The starting design was an antibody Fv set against the endoribonuclease YoeB from the Terrabacteria group, with its heavy chain making most of the contact. Nothing was tested at the bench, so all structures and outcomes here are computed predictions.

Target sequence: MKLVWHPDARDEYVGWQSGDRKVLKRINTLIRDIQRGDGGGIGKPELIEGDLSGWASRRITDEHRLVYRVTDSRGQIEILSCRHHYGDR

Starting design: VH: EVQLVESGAEVKKPGSSVKVSCKASGGSFYLVEISWVRQAPGQGLEWMGRIFPWRGTTRYAQKFQGRVTITADESTSTAYMELSSLRSEDTAVYYCARNSDDVFVFGMAYWGQGTTVTVSS VL: QSALTQPASVSGSLGQSVTISCTGTSSDVWNLNNLSWYQQHPGKAPNLMIYDSNRASGVSNRFSGSKSGNTASLTISGLQAEDEADYYCSSYTSSSGSVFGGGTKLTVL

The predicted pose of the binder on its target:
């Protein structure tokens, strides 16, 4: 599946490269798990309700979430955020 | 149905500022990028900048950095573009645009009607 | 000069095909990230035709987009009179912004 980044999410990811590399490694592990596509998923996969309906999350740390969407019709994994909690805005 | 309605035409003097509004209806305002694109008479499209209201982040084209400010008011689903230190070459039609839910992160699927800004002495 | 280069004009006859090119000419747009194509008729706002390699909702299958290296192509088959318009490509930049090509006027003969 093709990986597509929101520009701001890409900036967060690049920021992790020069920052906390344990967080970066965790993000990469979550993405590989999503790409395998078998469901069972690490990081407490959750469907998000409300304004983010149609998006899912995986836990990076207590403070940070990977917010993403899998679009089968486009064969894509779309990354919306990889820093902060989606409720913290 | 998503609609973007822009504020009315403006005539401005050189050195002043203009603020154009863009009211969105018919869709989510949170998970979309609102872009501003201008077009001078007989010229091509020129991207000015964008805001992602959910994150509150902005990006500006280098040409406009320092003169343009893009903001959003989520409570009214309205985006704003303010361009300062106006010159005659800023005479253009100013469009707001946003992506659709089907077009993640890029592809400006919905466009306002355009706001004509005329800068003359 | 724009960071995306398009021919100033192209023309084709009714029923034929034309291709409009878009080439990244600076390092900011070298890989044509998040490429999209817009049609604009005189006096009207642009209309999204292609995003990445996908047609926008409601766009005829006569329109297709492709990309190879730092050059993208919009192909319009079965040309119709209403296809006469200006066409713009747009790409994401390395600074997380966007840029438009200079535009191509399509004339249908």
């Amino acid at each position: 599946m093709k990986l597509v980044w929101h520009p701001d999410a890409r900036d967060e990811y690049v920021g992790w490269q020069s920052g906390d590399r344990k967080v970066l490694k965790r993000i990469n592990t979550l993405i590989r798990d999503i790409q395998r596509g078998d469901g069972g998923g690490i990081g407490k996969p959750e469907l998000i309700e409300g304004d983010l309906s149609g998006w899912a999350s995986r836990r990076i740390t207590d403070e940070h979430r990977l917010v993403y969407r899998v679009t089968d019709s486009r064969g894509q994994i779309e990354i919306l955020s990889c820093r902060h909690h989606y409720g913290d805005r | 149905e998503v609609q973007l309605v822009e504020s009315g035409a403006e005539v401005k003097k050189p050195g002043s500022s203009v603020k154009v509004s863009c009211k969105a209806s018919g869709g989510s305002f949170y998970l979309v990028e609102i872009s501003w694109v201008r077009q001078a008479p007989g010229q091509g499209l020129e991207w000015m900048g964008r805001i992602f209201p959910w994150r509150g982040t902005t990006r500006y084209a280098q040409k406009f950095q320092g003169r343009v400010t893009i903001t959003a008011d989520e409570s009214t689903s309205t985006a704003y573009m303010e361009l300062s230190s106006l010159r005659s070459e800023d005479t253009a039609v100013y469009y707001c645009a946003r992506n659709s839910d089907d077009v993640f992160v890029f592809g400006m699927a919905y466009w306002g009607q355009g706001t004509t800004v005329t800068v003359s002495s | 000069q724009s960071a995306l280069t398009q021919p100033a004009s192209v023309s084709g006859s009714l029923g034929q095909s034309v291709t409009i090119s878009c080439t990244g000419t600076s390092s900011d747009v070298w890989n044509l990230n998040n490429l999209s194509w817009y049609q604009q008729h005189p006096g009207k706002a642009p209309n999204l035709m292609i995003y990445d390699s996908n047609r926008a909702s409601g766009v005829s299958n006569r329109f297709s987009g492709s990309k190879s290296g730092n050059t993208a192509s919009l192909t319009i088959s079965g040309l119709q009179a209403e296809d006469e318009a200006d066409y713009y490509c747009s790409s994401y930049t390395s600074s997380s912004g966007s840029v438009f090509g200079g535009g191509t006027k399509l004339t249908v003969l």

Binder residues carry H: or L: for the heavy or light chain, numbered sequentially rather than by an antibody scheme; target residues have no prefix. H:Phe104 lay against Val4, Trp5, His6, Trp55 and Glu78. Nearby, H:Arg50, H:Arg55 and H:Arg59 of CDR-H2 faced an acidic helix bearing Asp8, Asp11 and Glu12. Each round altered the best design so far, called the parent sequence.

In round 1, H:p.Asp101Trp was predicted to be helpful and was kept. The backbone of this CDR-H3 aspartate had hydrogen-bonded to Arg69, whereas tryptophan found no lasting partner. The benefit may have come through its neighbors: H:Asp102 gained a salt bridge to Arg69 and H:Val103 met Trp55. However, H:Asp102 also approached like-charged Glu78 and lost its backbone bond to Arg74, while H:Val105 left His6 and Pro7.

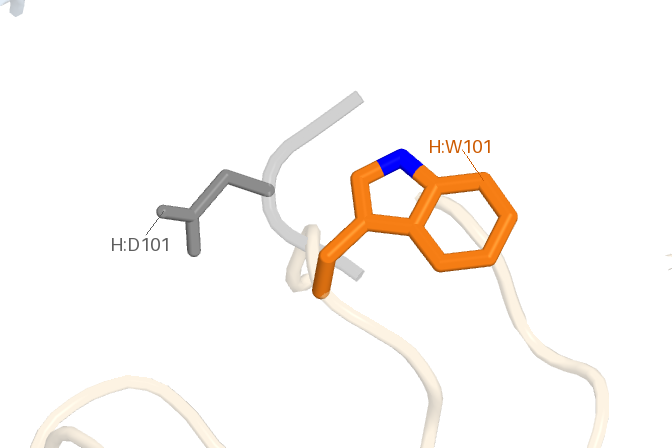
H:p.Asp101Trp is shown with the old side chain gray and the new one orange; target residues, blue in close-ups, are too distant to appear here. Only one of the repeated predictions is pictured each time, with dashes for its possible hydrogen bonds; the text goes by what most predictions agree on, which may be fewer bonds.

Round 2, H:p.Arg59Asn, was predicted to be harmless, and the parent sequence stood. Salt bridges to Asp8 and Asp11 gave way to a glancing contact with Asp8. H:Arg55 picked up a bridge to Asp8, which may have compensated.

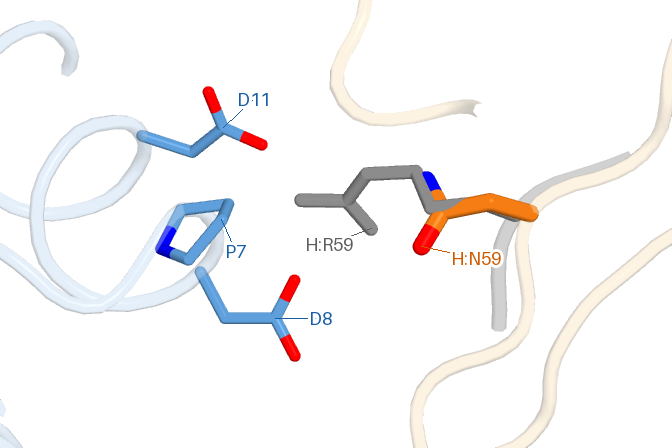
H:p.Arg59Asn is shown with Pro7, Asp8 and Asp11.

The calculation strongly disfavored H:p.Asp102Gly in round 3. The aspartate had paired with Arg69, and the variant could not be placed reliably on the target. Glycine removes that charge and makes a loop more flexible, either of which could have mattered.

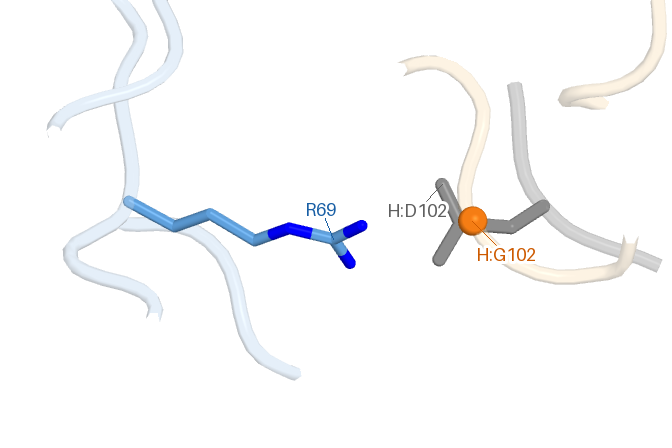
H:p.Asp102Gly appears beside Arg69.

With H:p.Val103Trp, round 4 gave a poorer predicted binder. Valine had rested on Trp55, but tryptophan only grazed Arg74, and neighboring H:Phe104 lost Leu80. The large ring probably could not use the space that suited valine.

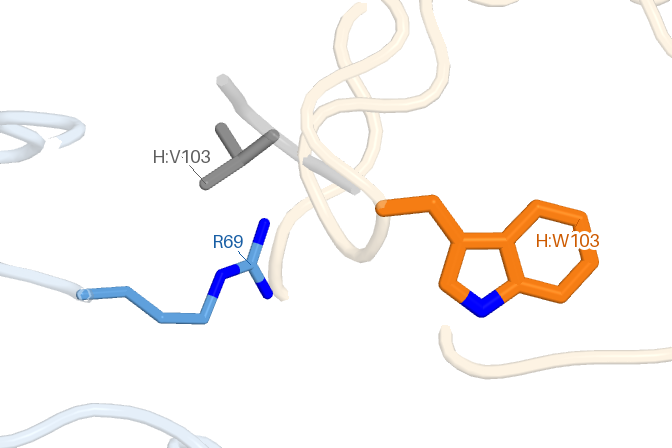
H:p.Val103Trp is shown near Arg69, with the old binder overlaid on the new pose.

H:p.Glu33Ser, in round 5, was expected to hurt greatly. The CDR-H1 glutamate had hydrogen-bonded to His6, and with serine no dependable pose emerged. Serine may have been too small to keep contact with the histidine.

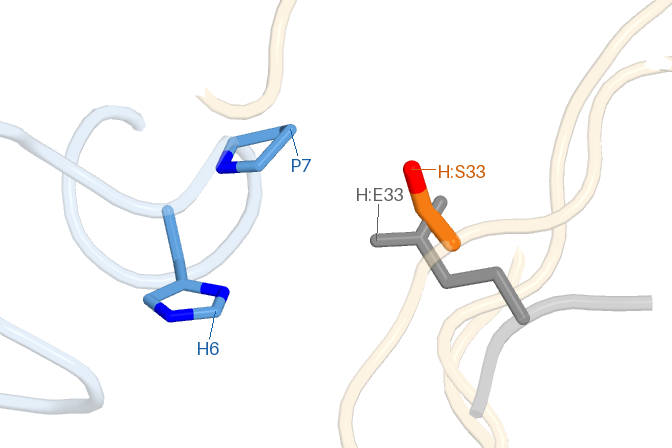
H:p.Glu33Ser is drawn with His6 and Pro7.

Round 6 combined H:p.Leu31Lys/H:p.Arg50Ile and was predicted to bind far worse. Leucine had touched Leu52 and arginine had paired with Asp8; the variant's placement was uncertain. One swap put charge into a nonpolar contact and the other removed it from a salt bridge, so neither can be blamed alone.

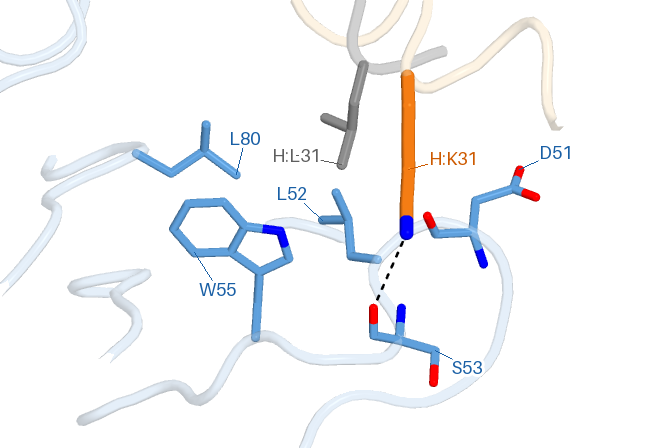
H:p.Leu31Lys is shown among Asp51, Leu52, Trp55 and Leu80.

In round 7, H:p.Phe104Lys was heavily disfavored by the calculation. The ring had nestled among Val4, Trp5, His6, Trp55, Glu78, Ile79 and Leu80, and lysine yielded no trustworthy complex. A flexible, charged chain presumably could not cover this largely nonpolar patch, even with Glu78 nearby.

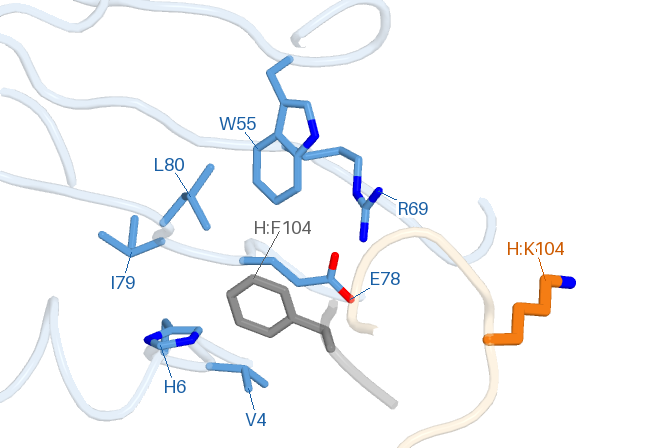
H:p.Phe104Lys is overlaid on the earlier pose, near Val4, His6, Trp55 and Glu78.

L:p.Ser96Gly was expected neither to help nor to hurt in round 8, and was not kept. The CDR-L3 serine's hydrogen bond to Asp11 disappeared, and glycine merely brushed Pro7, suggesting that the bond contributed little.

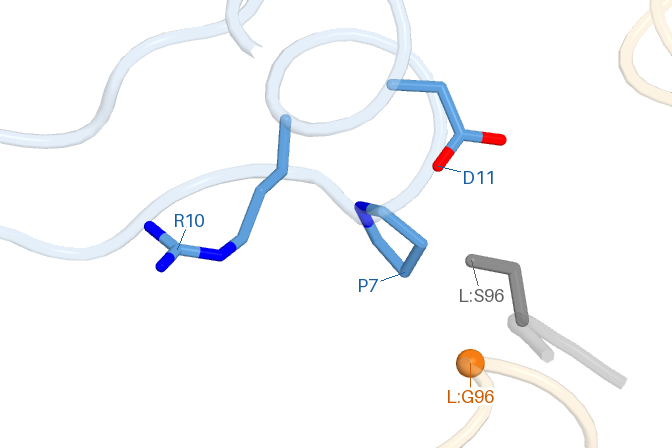
L:p.Ser96Gly appears with Pro7, Arg10 and Asp11.

Round 9, H:p.Phe104Ala/L:p.Ser96Arg, produced a much poorer predicted binder. The broadly packed ring and the hydroxyl bonded to Asp11 were both gone, and the pose was unresolved. Losing the ring is the likelier cause given round 7, although the arginine was never tried alone.

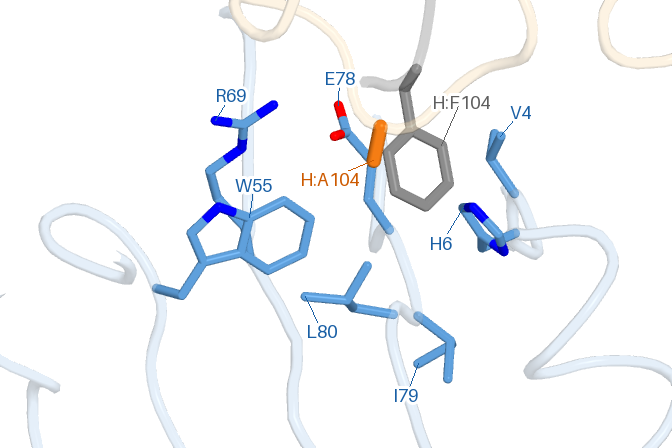
H:p.Phe104Ala is shown with Val4, His6, Trp55 and Leu80.

H:p.Arg59Glu was predicted to be harmful in round 10. A side chain that had paired with Asp8 and Asp11 now put negative charge beside Asp11, and H:Arg55 lost its bond to Ser81. Since neutral asparagine had been tolerated, repulsion seems a better explanation than the missing bridges.

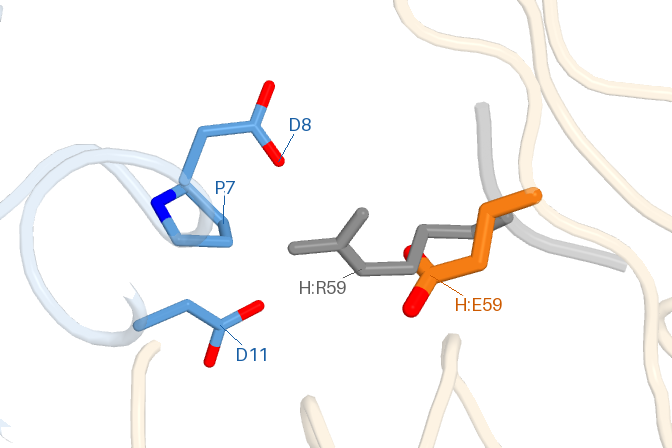
H:p.Arg59Glu is drawn beside Pro7, Asp8 and Asp11.

In round 11, H:p.Arg55Lys/H:p.Phe106Tyr was favored by the calculation, and both swaps entered the parent sequence. Lysine preserved the salt bridge to Glu12 and the hydrogen bond to Ser81, and also leaned on Asp8. In CDR-H3, phenylalanine had skimmed Pro7, while tyrosine held no stable contact. These small differences do not reveal which swap mattered.

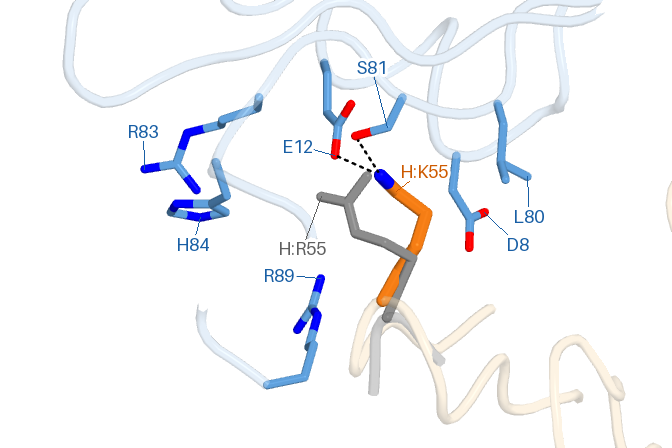
H:p.Arg55Lys is shown with Asp8, Glu12, Ser81 and Arg83.

Round 12's H:p.Phe104Leu was predicted to bind worse. Of the ring's partners, leucine retained only Glu78. Hydrophobicity alone was apparently insufficient where a broad, flat side chain had fitted.

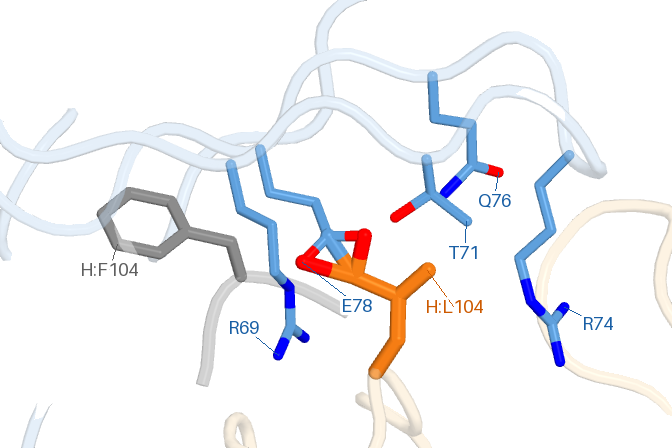
H:p.Phe104Leu appears near Arg69, Arg74 and Glu78, with the old binder overlaid on the new pose.

The calculation disfavored L:p.Tyr92Phe in round 13. Both rings lay against Pro7, so the direct contact does not explain the result. Removing the hydroxyl may have acted indirectly, as H:Leu31 lost Trp55 and H:Arg59 lost a bond to the Pro7 backbone.

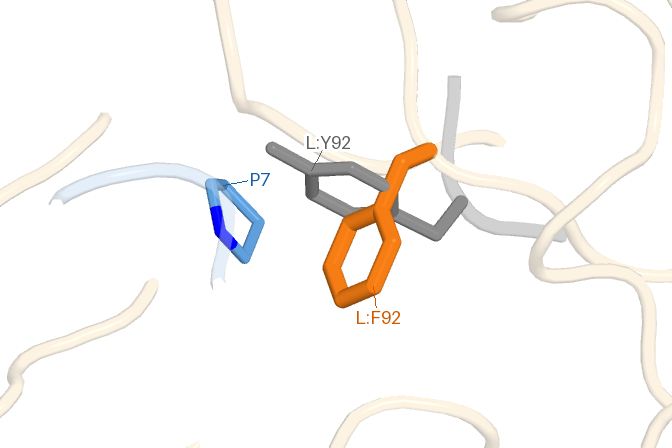
L:p.Tyr92Phe is shown beside Pro7.

In round 14, H:p.Phe52Tyr was expected to hurt. This CDR-H2 ring kept His6 but exchanged Leu80 for Asp8, while H:Lys55 stopped packing against Asp8. The added hydroxyl may have been awkward beside nonpolar Leu80.

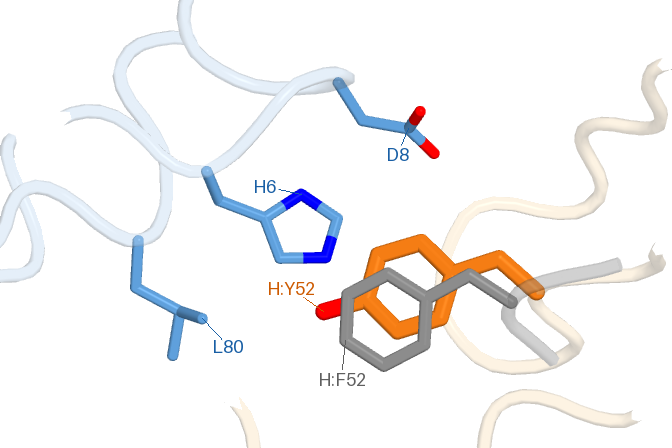
H:p.Phe52Tyr is drawn with His6, Asp8 and Leu80.

H:p.Glu33Ile made a better predicted binder in round 15 and was carried forward. Packing against His6 and Pro7 replaced the hydrogen bond to His6. H:Tyr30 and H:Leu31 traded packing around Leu52 for backbone-mediated bonds to Asp51 and His6, and H:Arg50 gained a bridge to Asp11. Together with the serine result, this suggests that the position needed enough bulk to reach the target, preferably nonpolar.

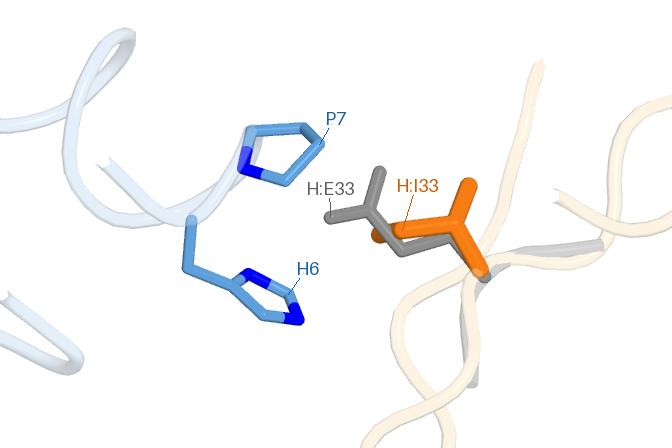
H:p.Glu33Ile is shown with His6 and Pro7, the old binder overlaid on the new pose.

Round 16, H:p.Lys55Trp, was predicted to be very harmful. Lysine had engaged Glu12, Ser81 and the Arg83 backbone, and the variant had no convincing placement. A bulky, uncharged ring was probably unsuited to this polar site.

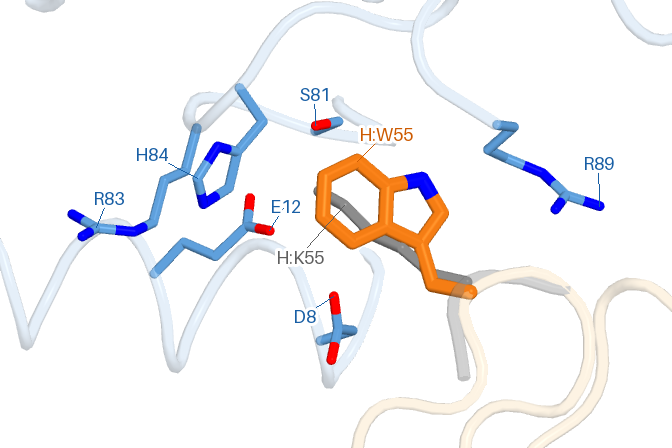
H:p.Lys55Trp is overlaid on the earlier pose, near Asp8, Glu12, Ser81 and Arg83.

In round 17, H:p.Phe52Asn was predicted to bind far worse. Asparagine still touched His6 and Asp8 and even hydrogen-bonded to Asp8, but H:Tyr30 and H:Leu31 lost their backbone-mediated bonds and H:Phe104 lost Ile79. The phenyl ring may have supported the surrounding interface in a way that a small polar group could not.

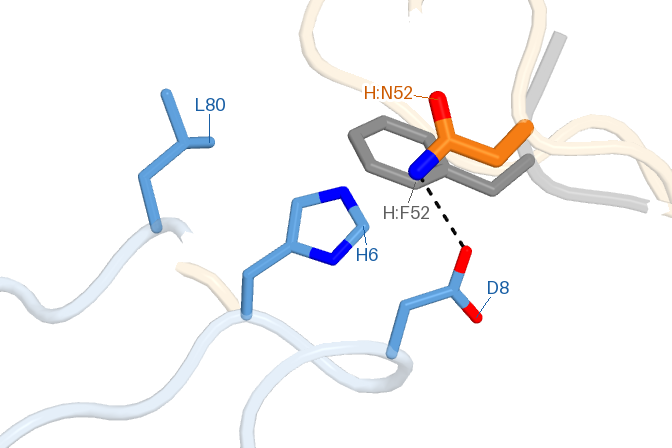
H:p.Phe52Asn appears with His6, Asp8 and Leu80.

The best design overall came from round 15. It carried H:p.Glu33Ile/H:p.Arg55Lys/H:p.Asp101Trp/H:p.Phe106Tyr and was a far better predicted binder than the start, with a confidently modelled interface.

Final design: VH: EVQLVESGAEVKKPGSSVKVSCKASGGSFYLVIISWVRQAPGQGLEWMGRIFPWKGTTRYAQKFQGRVTITADESTSTAYMELSSLRSEDTAVYYCARNSWDVFVYGMAYWGQGTTVTVSS VL: QSALTQPASVSGSLGQSVTISCTGTSSDVWNLNNLSWYQQHPGKAPNLMIYDSNRASGVSNRFSGSKSGNTASLTISGLQAEDEADYYCSSYTSSSGSVFGGGTKLTVL

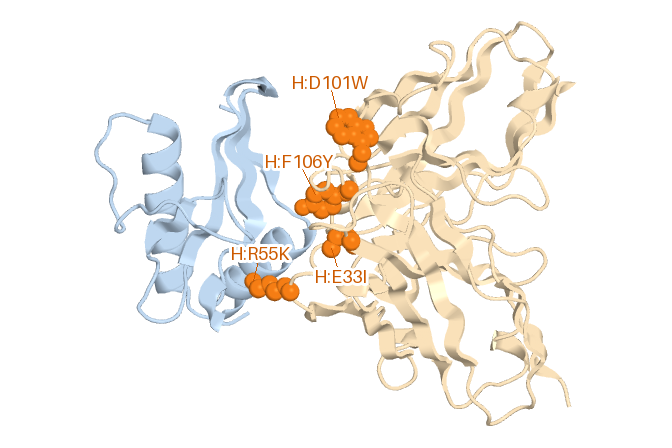
The whole final complex is shown with the target pale blue, the binder pale orange and side chains that differ from the start as orange spheres.

For this target, the predictions favored nonpolar packing around His6 and Pro7: phenylalanine at H:104 and H:52, and isoleucine at H:33. Compact valine was preferred to tryptophan at H:103, and tyrosine to phenylalanine at L:92. Tryptophan was favored at H:101, apparently indirectly. H:Tyr106 ultimately reached Trp5, Pro7 and Arg10, although its contribution was never separated from that of H:Lys55.

Around that core, the predictions favored complementary charge, with a basic side chain at H:55 facing Glu12, H:Arg50 retained near Asp8 and Asp11, and aspartate at H:102 near Arg69 or Arg74. Asparagine at H:59 and glycine at L:96 were tolerated. The changes they argued against were negative charge at H:59, a bulky ring at H:55, very small residues at H:33 or H:102, added polarity at H:52, and loss of the aromatic ring at H:104.